The target is a MoaD/ThiS family protein from Xylanibacillus composti, possibly one domain of it; the family is known for small sulfur-carrier proteins. The binder is a nanobody. Numbering simply runs along each chain as shown, not by an antibody scheme.

Target sequence: MKVMFSANGKLREALKGDVELYIEASSCSLHDAIRLVGEQLQPGQRDLLLDEDQHTVHQHILLAVNDEMVTEDEWLRDGDRISVLMPMAGG

Starting binder sequence: QVQLAESGGGLVQAGGSLRLSCAASGRTDNIYLMGWFRQAPGKERDFVAGIIWKPGILYYADSVKGRFTITRDNYKNTLYLQMDSLKPEDTAVYYCKGLVEDDYTGPYDEVWGQGTLVTVSS

In the modelled complex, the binder sits across a target helix running from H31 to Q40, and reaches the strand at L21 to I23 and the loop around H55. From CDR1, binder Y32 hydrogen-bonds to target D32 and lies against R35, while L33 rests on R35 and E39. From CDR2, I52, I57, L58 and Y59 cover mostly greasy ground. From CDR3, K97 forms a salt bridge with target E39, and Y108 meets R35 and H55.

Every effect on binding described here comes from a structure prediction model, not from a laboratory test. Each step is compared with the parent, the best design so far, and replaces it only if predicted to bind better.

## Step 1: G50H + Y108R

Weaker or stronger: the binder with G50H + Y108R? In the parent, G50 in CDR2 only grazes target L36. Y108 in CDR3 lies against R35 and H55, and its backbone hydrogen-bonds to H55.

Weaker, and by a wide margin, in the prediction. The model finds no placement it can trust, so there are no new contacts to read. One likely factor is that R108 brings a positive charge towards target R35, where an aromatic ring sat before.

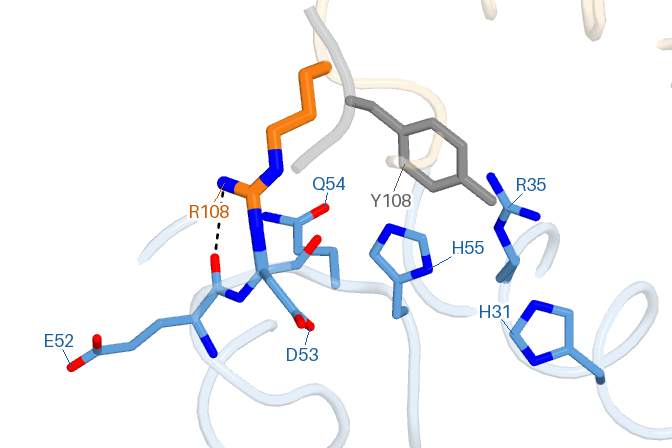
Y108R in close-up, with the old side chain gray, the new one orange and target residues H31, R35, E52, D53, Q54 and H55 blue. The close-ups each come from a single predicted structure, whose polar contacts are dashed; a bond that most other predictions lack is treated as absent in the text.

## Step 2: Y32D + G106Y

Could Y32D + G106Y give the binder a tighter hold on the target? Y32 hydrogen-bonds to target D32 and packs against R35. G106, in CDR3, offers a backbone hydrogen bond to H55.

No, a much looser hold is predicted, again without a dependable pose. Aspartate gives up the tyrosine's ring and probably sets a negative charge near the target's own D32. The share owed to G106Y is unknown.

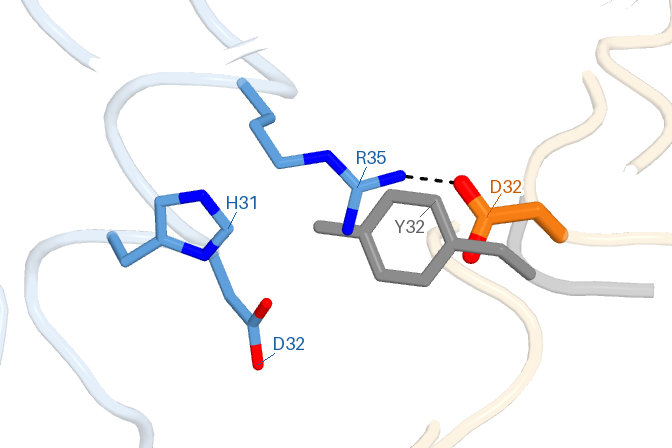
Y32D in close-up, with target residues H31, D32 and R35.

## Step 3: Y32D + L58Q

What's Y32D + L58Q likely to do to binding? Y32 plays the same part as before, at D32 and R35. L58, in CDR2, lies against target E24.

Likely diminish it, and the predicted loss is large. The model cannot settle the complex. Losing the aromatic contact at position 32 is a plausible cause, but the pair cannot show how much L58Q adds.

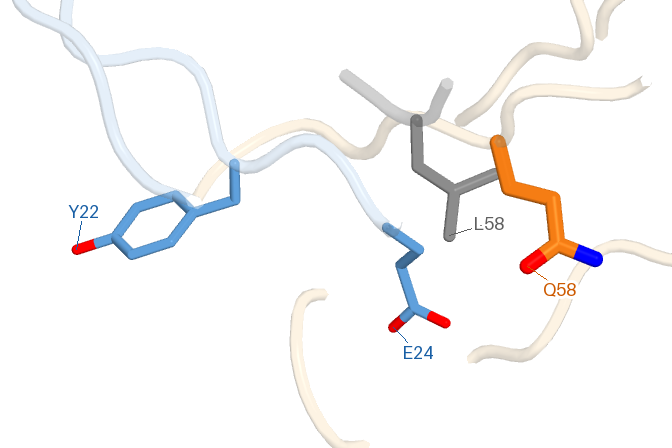
L58Q in close-up, with target residues Y22 and E24.

## Step 4: L33D + L58V

True or false: compared with the parent, L33D + L58V changes binding to the target very little. L33 packs on target R35 and E39, and L58 on E24.

False; binding is predicted to deteriorate, plainly though less drastically than in the steps above. No reliable pose emerges. Aspartate swaps a greasy side chain for a charged one, which probably sits poorly near E39, also negative. L58V is not cleared or blamed by this result.

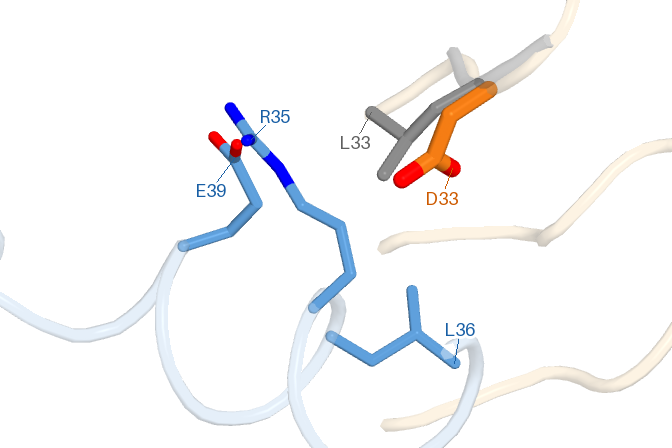
L33D in close-up, laid onto the earlier design's pose, with target residues R35, L36 and E39.

## Step 5: Y32I + Y104S

Weaker or stronger: the binder with Y32I + Y104S? Y32 supplies its hydrogen bond to D32 and its packing on R35. Y104, in CDR3, comes only marginally close to H55.

Weaker, with a large predicted drop and no firm pose. Isoleucine is greasy but has neither an aromatic ring nor a hydroxyl, so it likely cannot replace what Y32 does at D32 and R35.

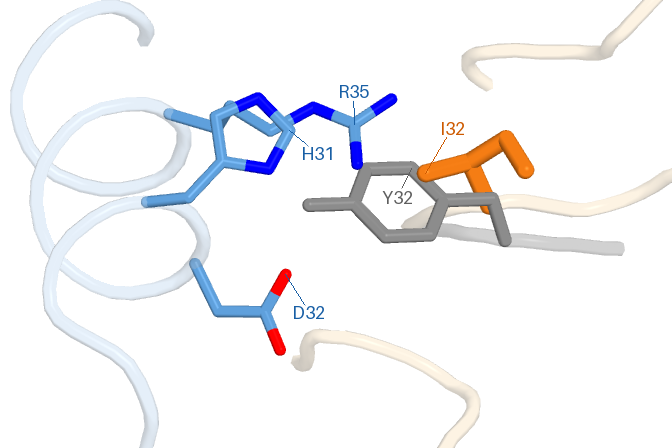
Y32I in close-up, with target residues H31, D32 and R35.

## Step 6: L58G + Y108H

Could L58G + Y108H give the binder a tighter hold on the target? L58 covers E24. Y108 packs on R35 and H55, with a backbone hydrogen bond to H55.

No, the predicted hold is far looser, and the binder's position is left uncertain. Glycine removes the side chain at 58 altogether, and histidine's ring is smaller than tyrosine's, so both substitutions probably cost contact surface.

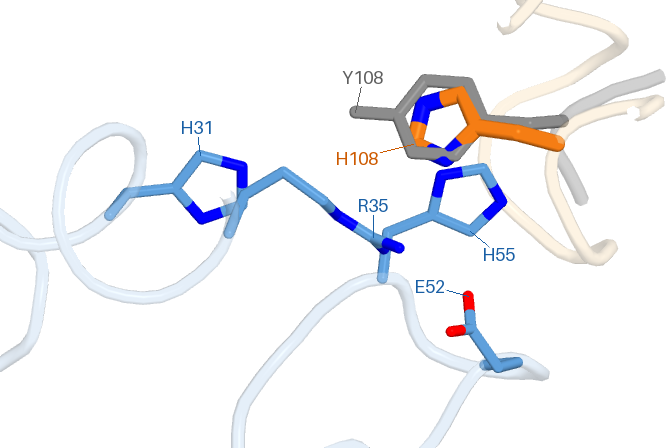
Y108H in close-up, with target residues H31, R35, E52 and H55.

## Step 7: L33R + P107S

What's L33R + P107S likely to do to binding? L33 rests on R35 and E39, while P107, in CDR3, just reaches E52, D53 and H55.

Likely diminish it, by a large predicted amount. No pose is trustworthy. An arginine at 33 could in principle court target E39, but it also arrives beside the positive R35 and gives up leucine's greasy contact, which may be why it fails to help.

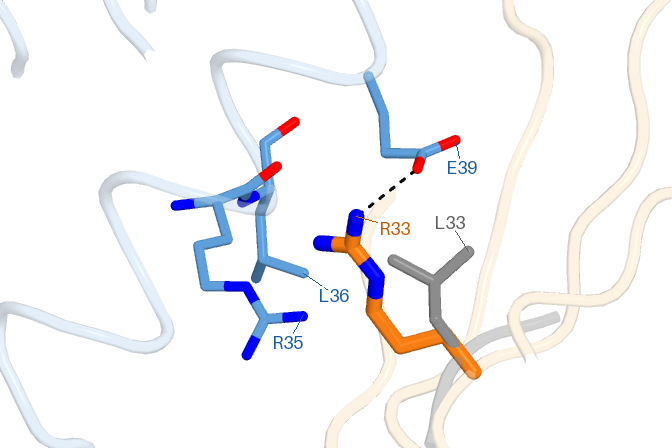
L33R in close-up, with target residues R35, L36 and E39.

## Step 8: L33K + G106Q

True or false: compared with the parent, L33K + G106Q changes binding to the target very little. L33 still packs on R35 and E39, and G106 gives its backbone hydrogen bond to H55.

False; binding is predicted to deteriorate badly, and the model offers no convincing arrangement. Lysine, like arginine, puts a positive charge near target R35 in place of a greasy side chain. G106Q may contribute too.

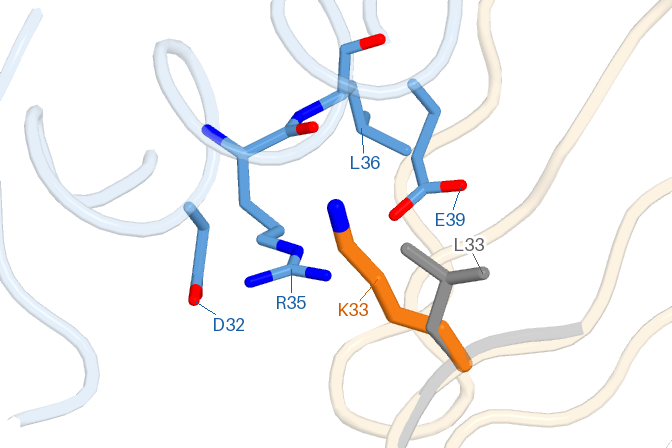
L33K in close-up, laid onto the earlier design's pose, with target residues D32, R35, L36 and E39.

## Step 9: Y59M + E101Y

Weaker or stronger: the binder with Y59M + E101Y? Y59, in CDR2, packs on target V19, L21, L36 and Q40 and hydrogen-bonds to Q40. E101, in CDR3, only skims H55.

Stronger, by prediction, and both substitutions join the parent. M59 keeps all four packing contacts and adds V37, though without the hydrogen bond; Y101 has no steady contact. Elsewhere, Y32 now packs on D32, L33 on L36 and P55 on A25. Methionine's long, greasy side chain likely suits this largely apolar patch, but the pair does not isolate its effect.

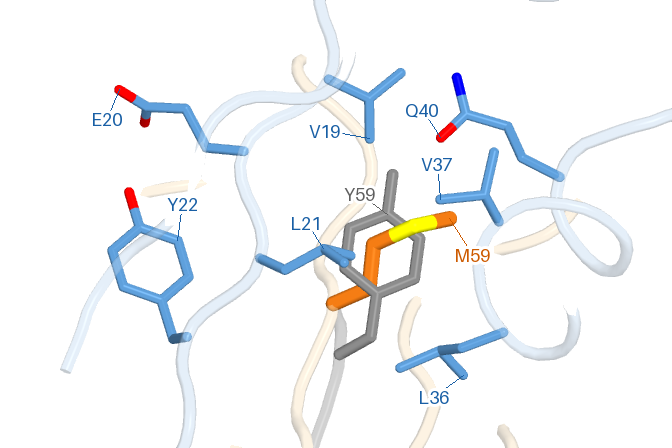
Y59M in close-up, with target residues V19, E20, L21, Y22, L36, V37 and Q40.

## Step 10: L33E + M59V

Could L33E + M59V give the binder a tighter hold on the target? L33 now packs on L36 and E39, and M59 on V19, L21, L36, V37 and Q40.

No, a looser hold is predicted. E33 does form a salt bridge with target R35, but it also sits near E39, a like charge. V59 reaches only L21 and L36, and Y32 loses its packing on D32. The shorter valine probably covers less of the patch, and the new salt bridge does not make up for the combined losses.

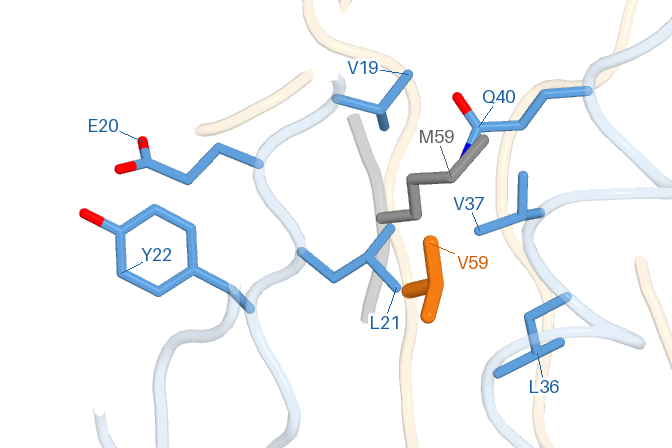
M59V in close-up, with target residues V19, E20, L21, Y22, L36, V37 and Q40.

## Step 11: L33V + G50R

What's L33V + G50R likely to do to binding? L33 packs on L36 and E39; G50 only brushes L36.

Likely diminish it, with a large predicted loss and no settled pose. Valine stays greasy but is shorter than leucine, while G50R adds a long, charged side chain where there was none. Either could be responsible.

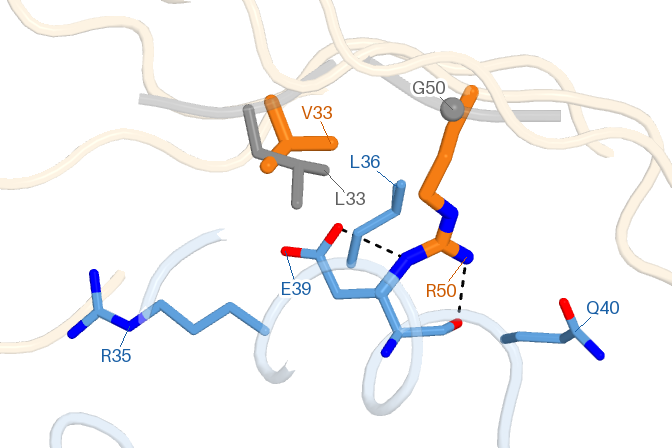
G50R and L33V in close-up, with target residues R35, L36, E39 and Q40.

## Step 12: I52Y + Y108M

True or false: compared with the parent, I52Y + Y108M changes binding to the target very little. I52, in CDR2, packs on D32 and L36, and Y108 on R35 and H55.

False; binding is predicted to deteriorate sharply, with no confident placement. Methionine is greasy but lacks tyrosine's aromatic ring, a likely loss at R35 and H55. The bulkier Y52 may matter as well.

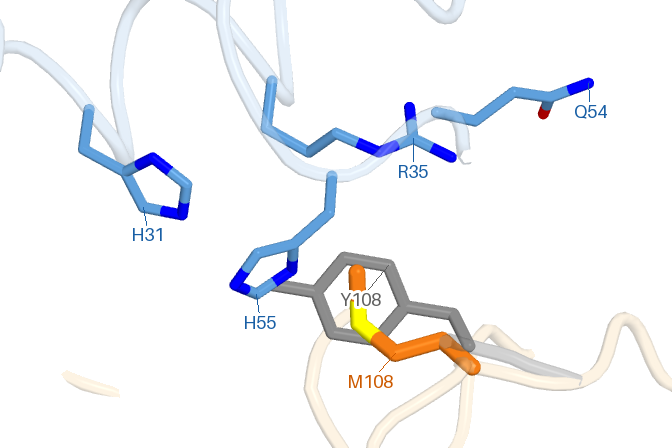
Y108M in close-up, laid onto the earlier design's pose, with target residues H31, R35, Q54 and H55.

## Step 13: Y32L + I57D

Weaker or stronger: the binder with Y32L + I57D? Y32 hydrogen-bonds to D32 and packs on D32 and R35. I57, in CDR2, nestles among I23, C28, D32 and L36.

Weaker, by a large predicted margin, and the pose is lost. I57D probably places a negative charge among greasy target residues and close to D32, while leucine at 32 lacks the tyrosine's ring and hydroxyl.

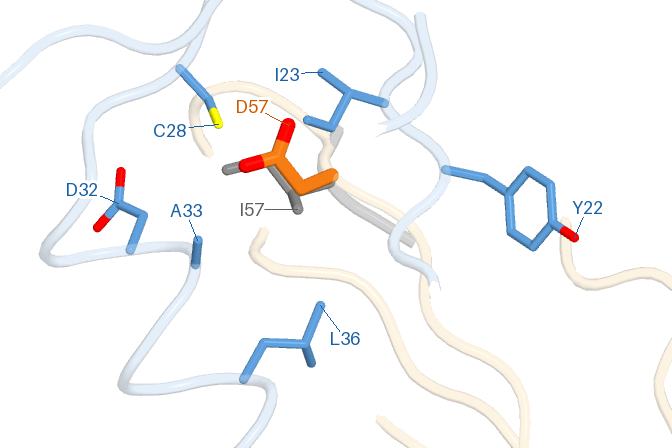
I57D in close-up, laid onto the earlier design's pose, with target residues Y22, I23, C28, D32, A33 and L36.

## Step 14: L33R + L58T

Could L33R + L58T give the binder a tighter hold on the target? L33 packs on L36 and E39. L58 packs on E24 and shares a backbone-to-backbone hydrogen bond with Y22.

No, a far looser hold is predicted, with no pose worth reading. As with the earlier arginine at 33, a charge replaces a greasy contact close to R35. What L58T does alone stays open.

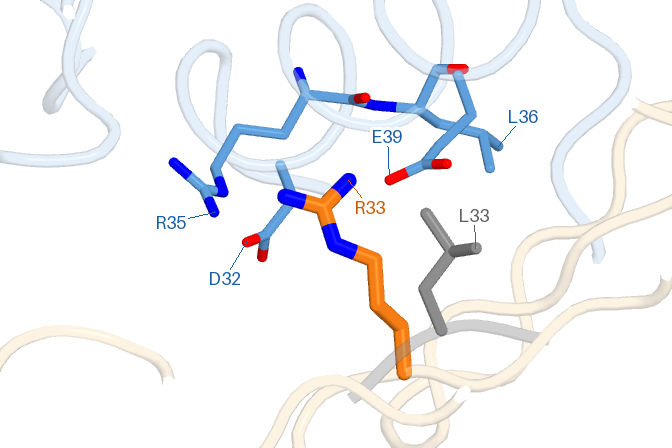
L33R in close-up, with target residues D32, R35, L36 and E39.

## Step 15: G56T + I57V

What's G56T + I57V likely to do to binding? G56 shares a backbone-to-backbone hydrogen bond with E24, and I57 packs on I23, C28, D32 and L36.

Likely nothing: the prediction is about level, so the parent stays. T56 keeps the hydrogen bond and adds packing on E24, while V57 holds on to I23 and L36 only. The small gain and small loss may offset each other, since valine is still greasy.

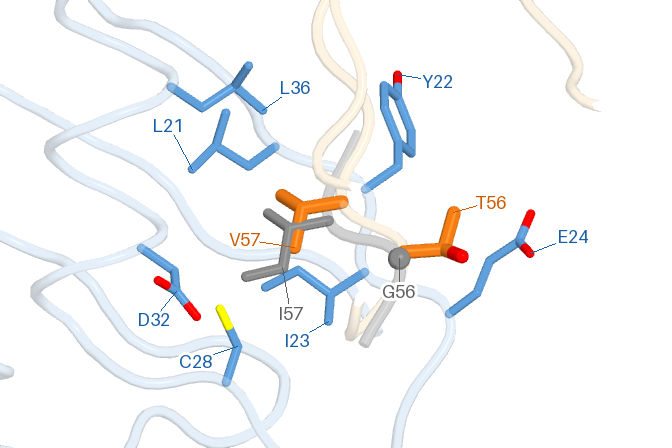
I57V and G56T in close-up, with target residues L21, Y22, I23, E24, C28, D32 and L36.

## Step 16: P55E + P107G

True or false: compared with the parent, P55E + P107G changes binding to the target very little. P55 packs on A25, and P107 just meets D53.

False; binding is predicted to improve, and both substitutions carry forward. Yet E55 only approaches D32, and G107 only grazes Q54 and T56. Y32 gains H31, L33 trades L36 for R35, and F37 gains E39, while G56 loses its hydrogen bond to E24 and I57 its packing on D32. These mixed changes do not clearly explain the gain.

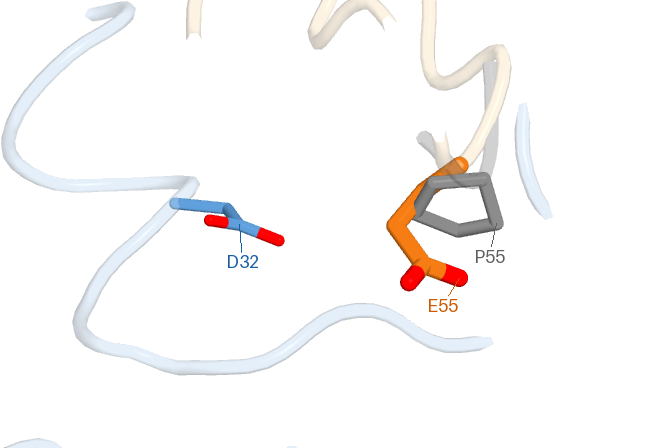
P55E in close-up, the old binder laid onto the new pose, with target residue D32.

## Step 17: Y32M + T105Y

Weaker or stronger: the binder with Y32M + T105Y? Y32 packs on H31, D32 and R35 and hydrogen-bonds to D32. T105, in CDR3, packs on Q54.

Weaker, according to the model. M32 keeps only R35, and Y105 has no steady contact. Y108 loses a hydrogen bond to H31 and M59 its packing on Q40. New hydrogen bonds from E44 to Q42 and from the G106 backbone to Q54 do not compensate. Methionine probably falls short because it lacks the ring and hydroxyl.

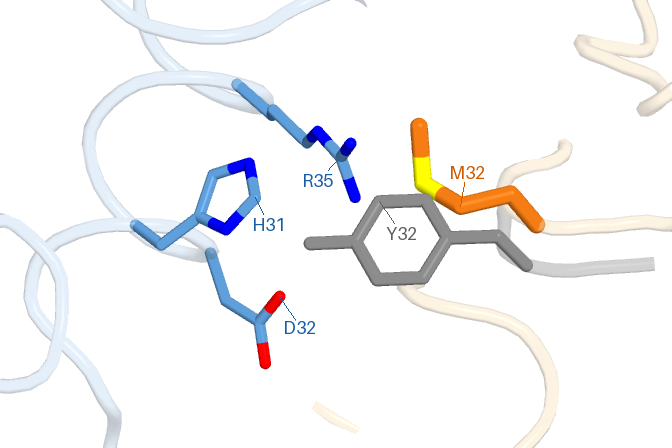
Y32M in close-up, with target residues H31, D32 and R35.

## Step 18: Y32R + G107P

Could Y32R + G107P give the binder a tighter hold on the target? Y32 has the same contacts with H31, D32 and R35, and G107 lightly meets Q54 and T56.

No, a much looser hold is predicted. R32 makes a salt bridge with D32 but loses the packing on H31 and R35; P107 packs on E52. Y108 again loses its hydrogen bond to H31. A positive charge beside R35 is probably a poor exchange for an aromatic ring, even with D32 satisfied.

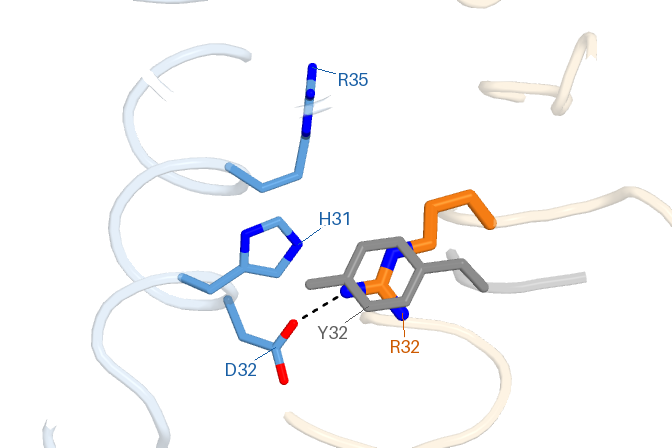
Y32R in close-up, with target residues H31, D32 and R35.

## Step 19: N30D + L58V

What's N30D + L58V likely to do to binding? N30, in CDR1, has no steady contact. L58 packs on E24 and shares a backbone-to-backbone hydrogen bond with it.

Likely enhance it, so both substitutions are kept. D30 still has no steady contact, and V58 keeps both of L58's interactions with E24. The contacts therefore do not explain the predicted gain.

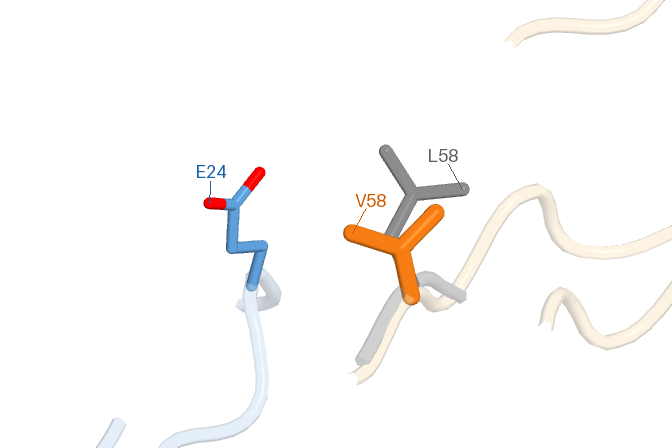
L58V in close-up, with target residue E24.

## The final design

The best design carries N30D, P55E, L58V, Y59M, E101Y and P107G, and is predicted to bind far better than the start, with a confident modelled interface.

Final binder sequence: QVQLAESGGGLVQAGGSLRLSCAASGRTDDIYLMGWFRQAPGKERDFVAGIIWKEGIVMYADSVKGRFTITRDNYKNTLYLQMDSLKPEDTAVYYCKGLVYDDYTGGYDEVWGQGTLVTVSS

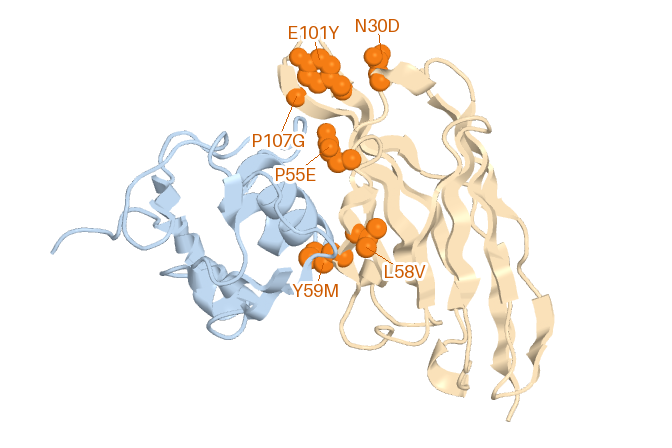
The whole final complex, with the target pale blue, the binder pale orange and the side chains that differ from the start as orange spheres.

## What this target wants from a binder

The predictions favor an aromatic residue with a hydroxyl at 32, facing target H31, D32 and R35. Aspartate, isoleucine, leucine, methionine and arginine all come out weaker there, even when arginine gains a salt bridge. Position 33 favors leucine over the helix: acids, bases and the shorter valine all sit in weaker designs. Y108 also looks worth keeping near H31 and H55, since arginine, histidine and methionine fare badly. Every one of these trials changes a second residue too, so the evidence is consistent rather than clean.

In CDR2, greasy side chains suit the patch around L21 and L36. Methionine at 59 arrives with a gain, and valine there with a loss. Position 57 tolerates valine, whereas aspartate appears in a much weaker pair. Valine at 58 accompanies both a loss and a gain, so its partners matter; glutamine, glycine and threonine appear only in losing pairs.

At the edges, opposite charges look useful: in the final model, K97 pairs with target E39 and E110 with R46, though neither position is tested. The things to avoid are charges that displace the packing at 32 or 33 and, more tentatively, side chains added at G50 or G106. A new salt bridge is not enough if it costs the contacts that hold the center.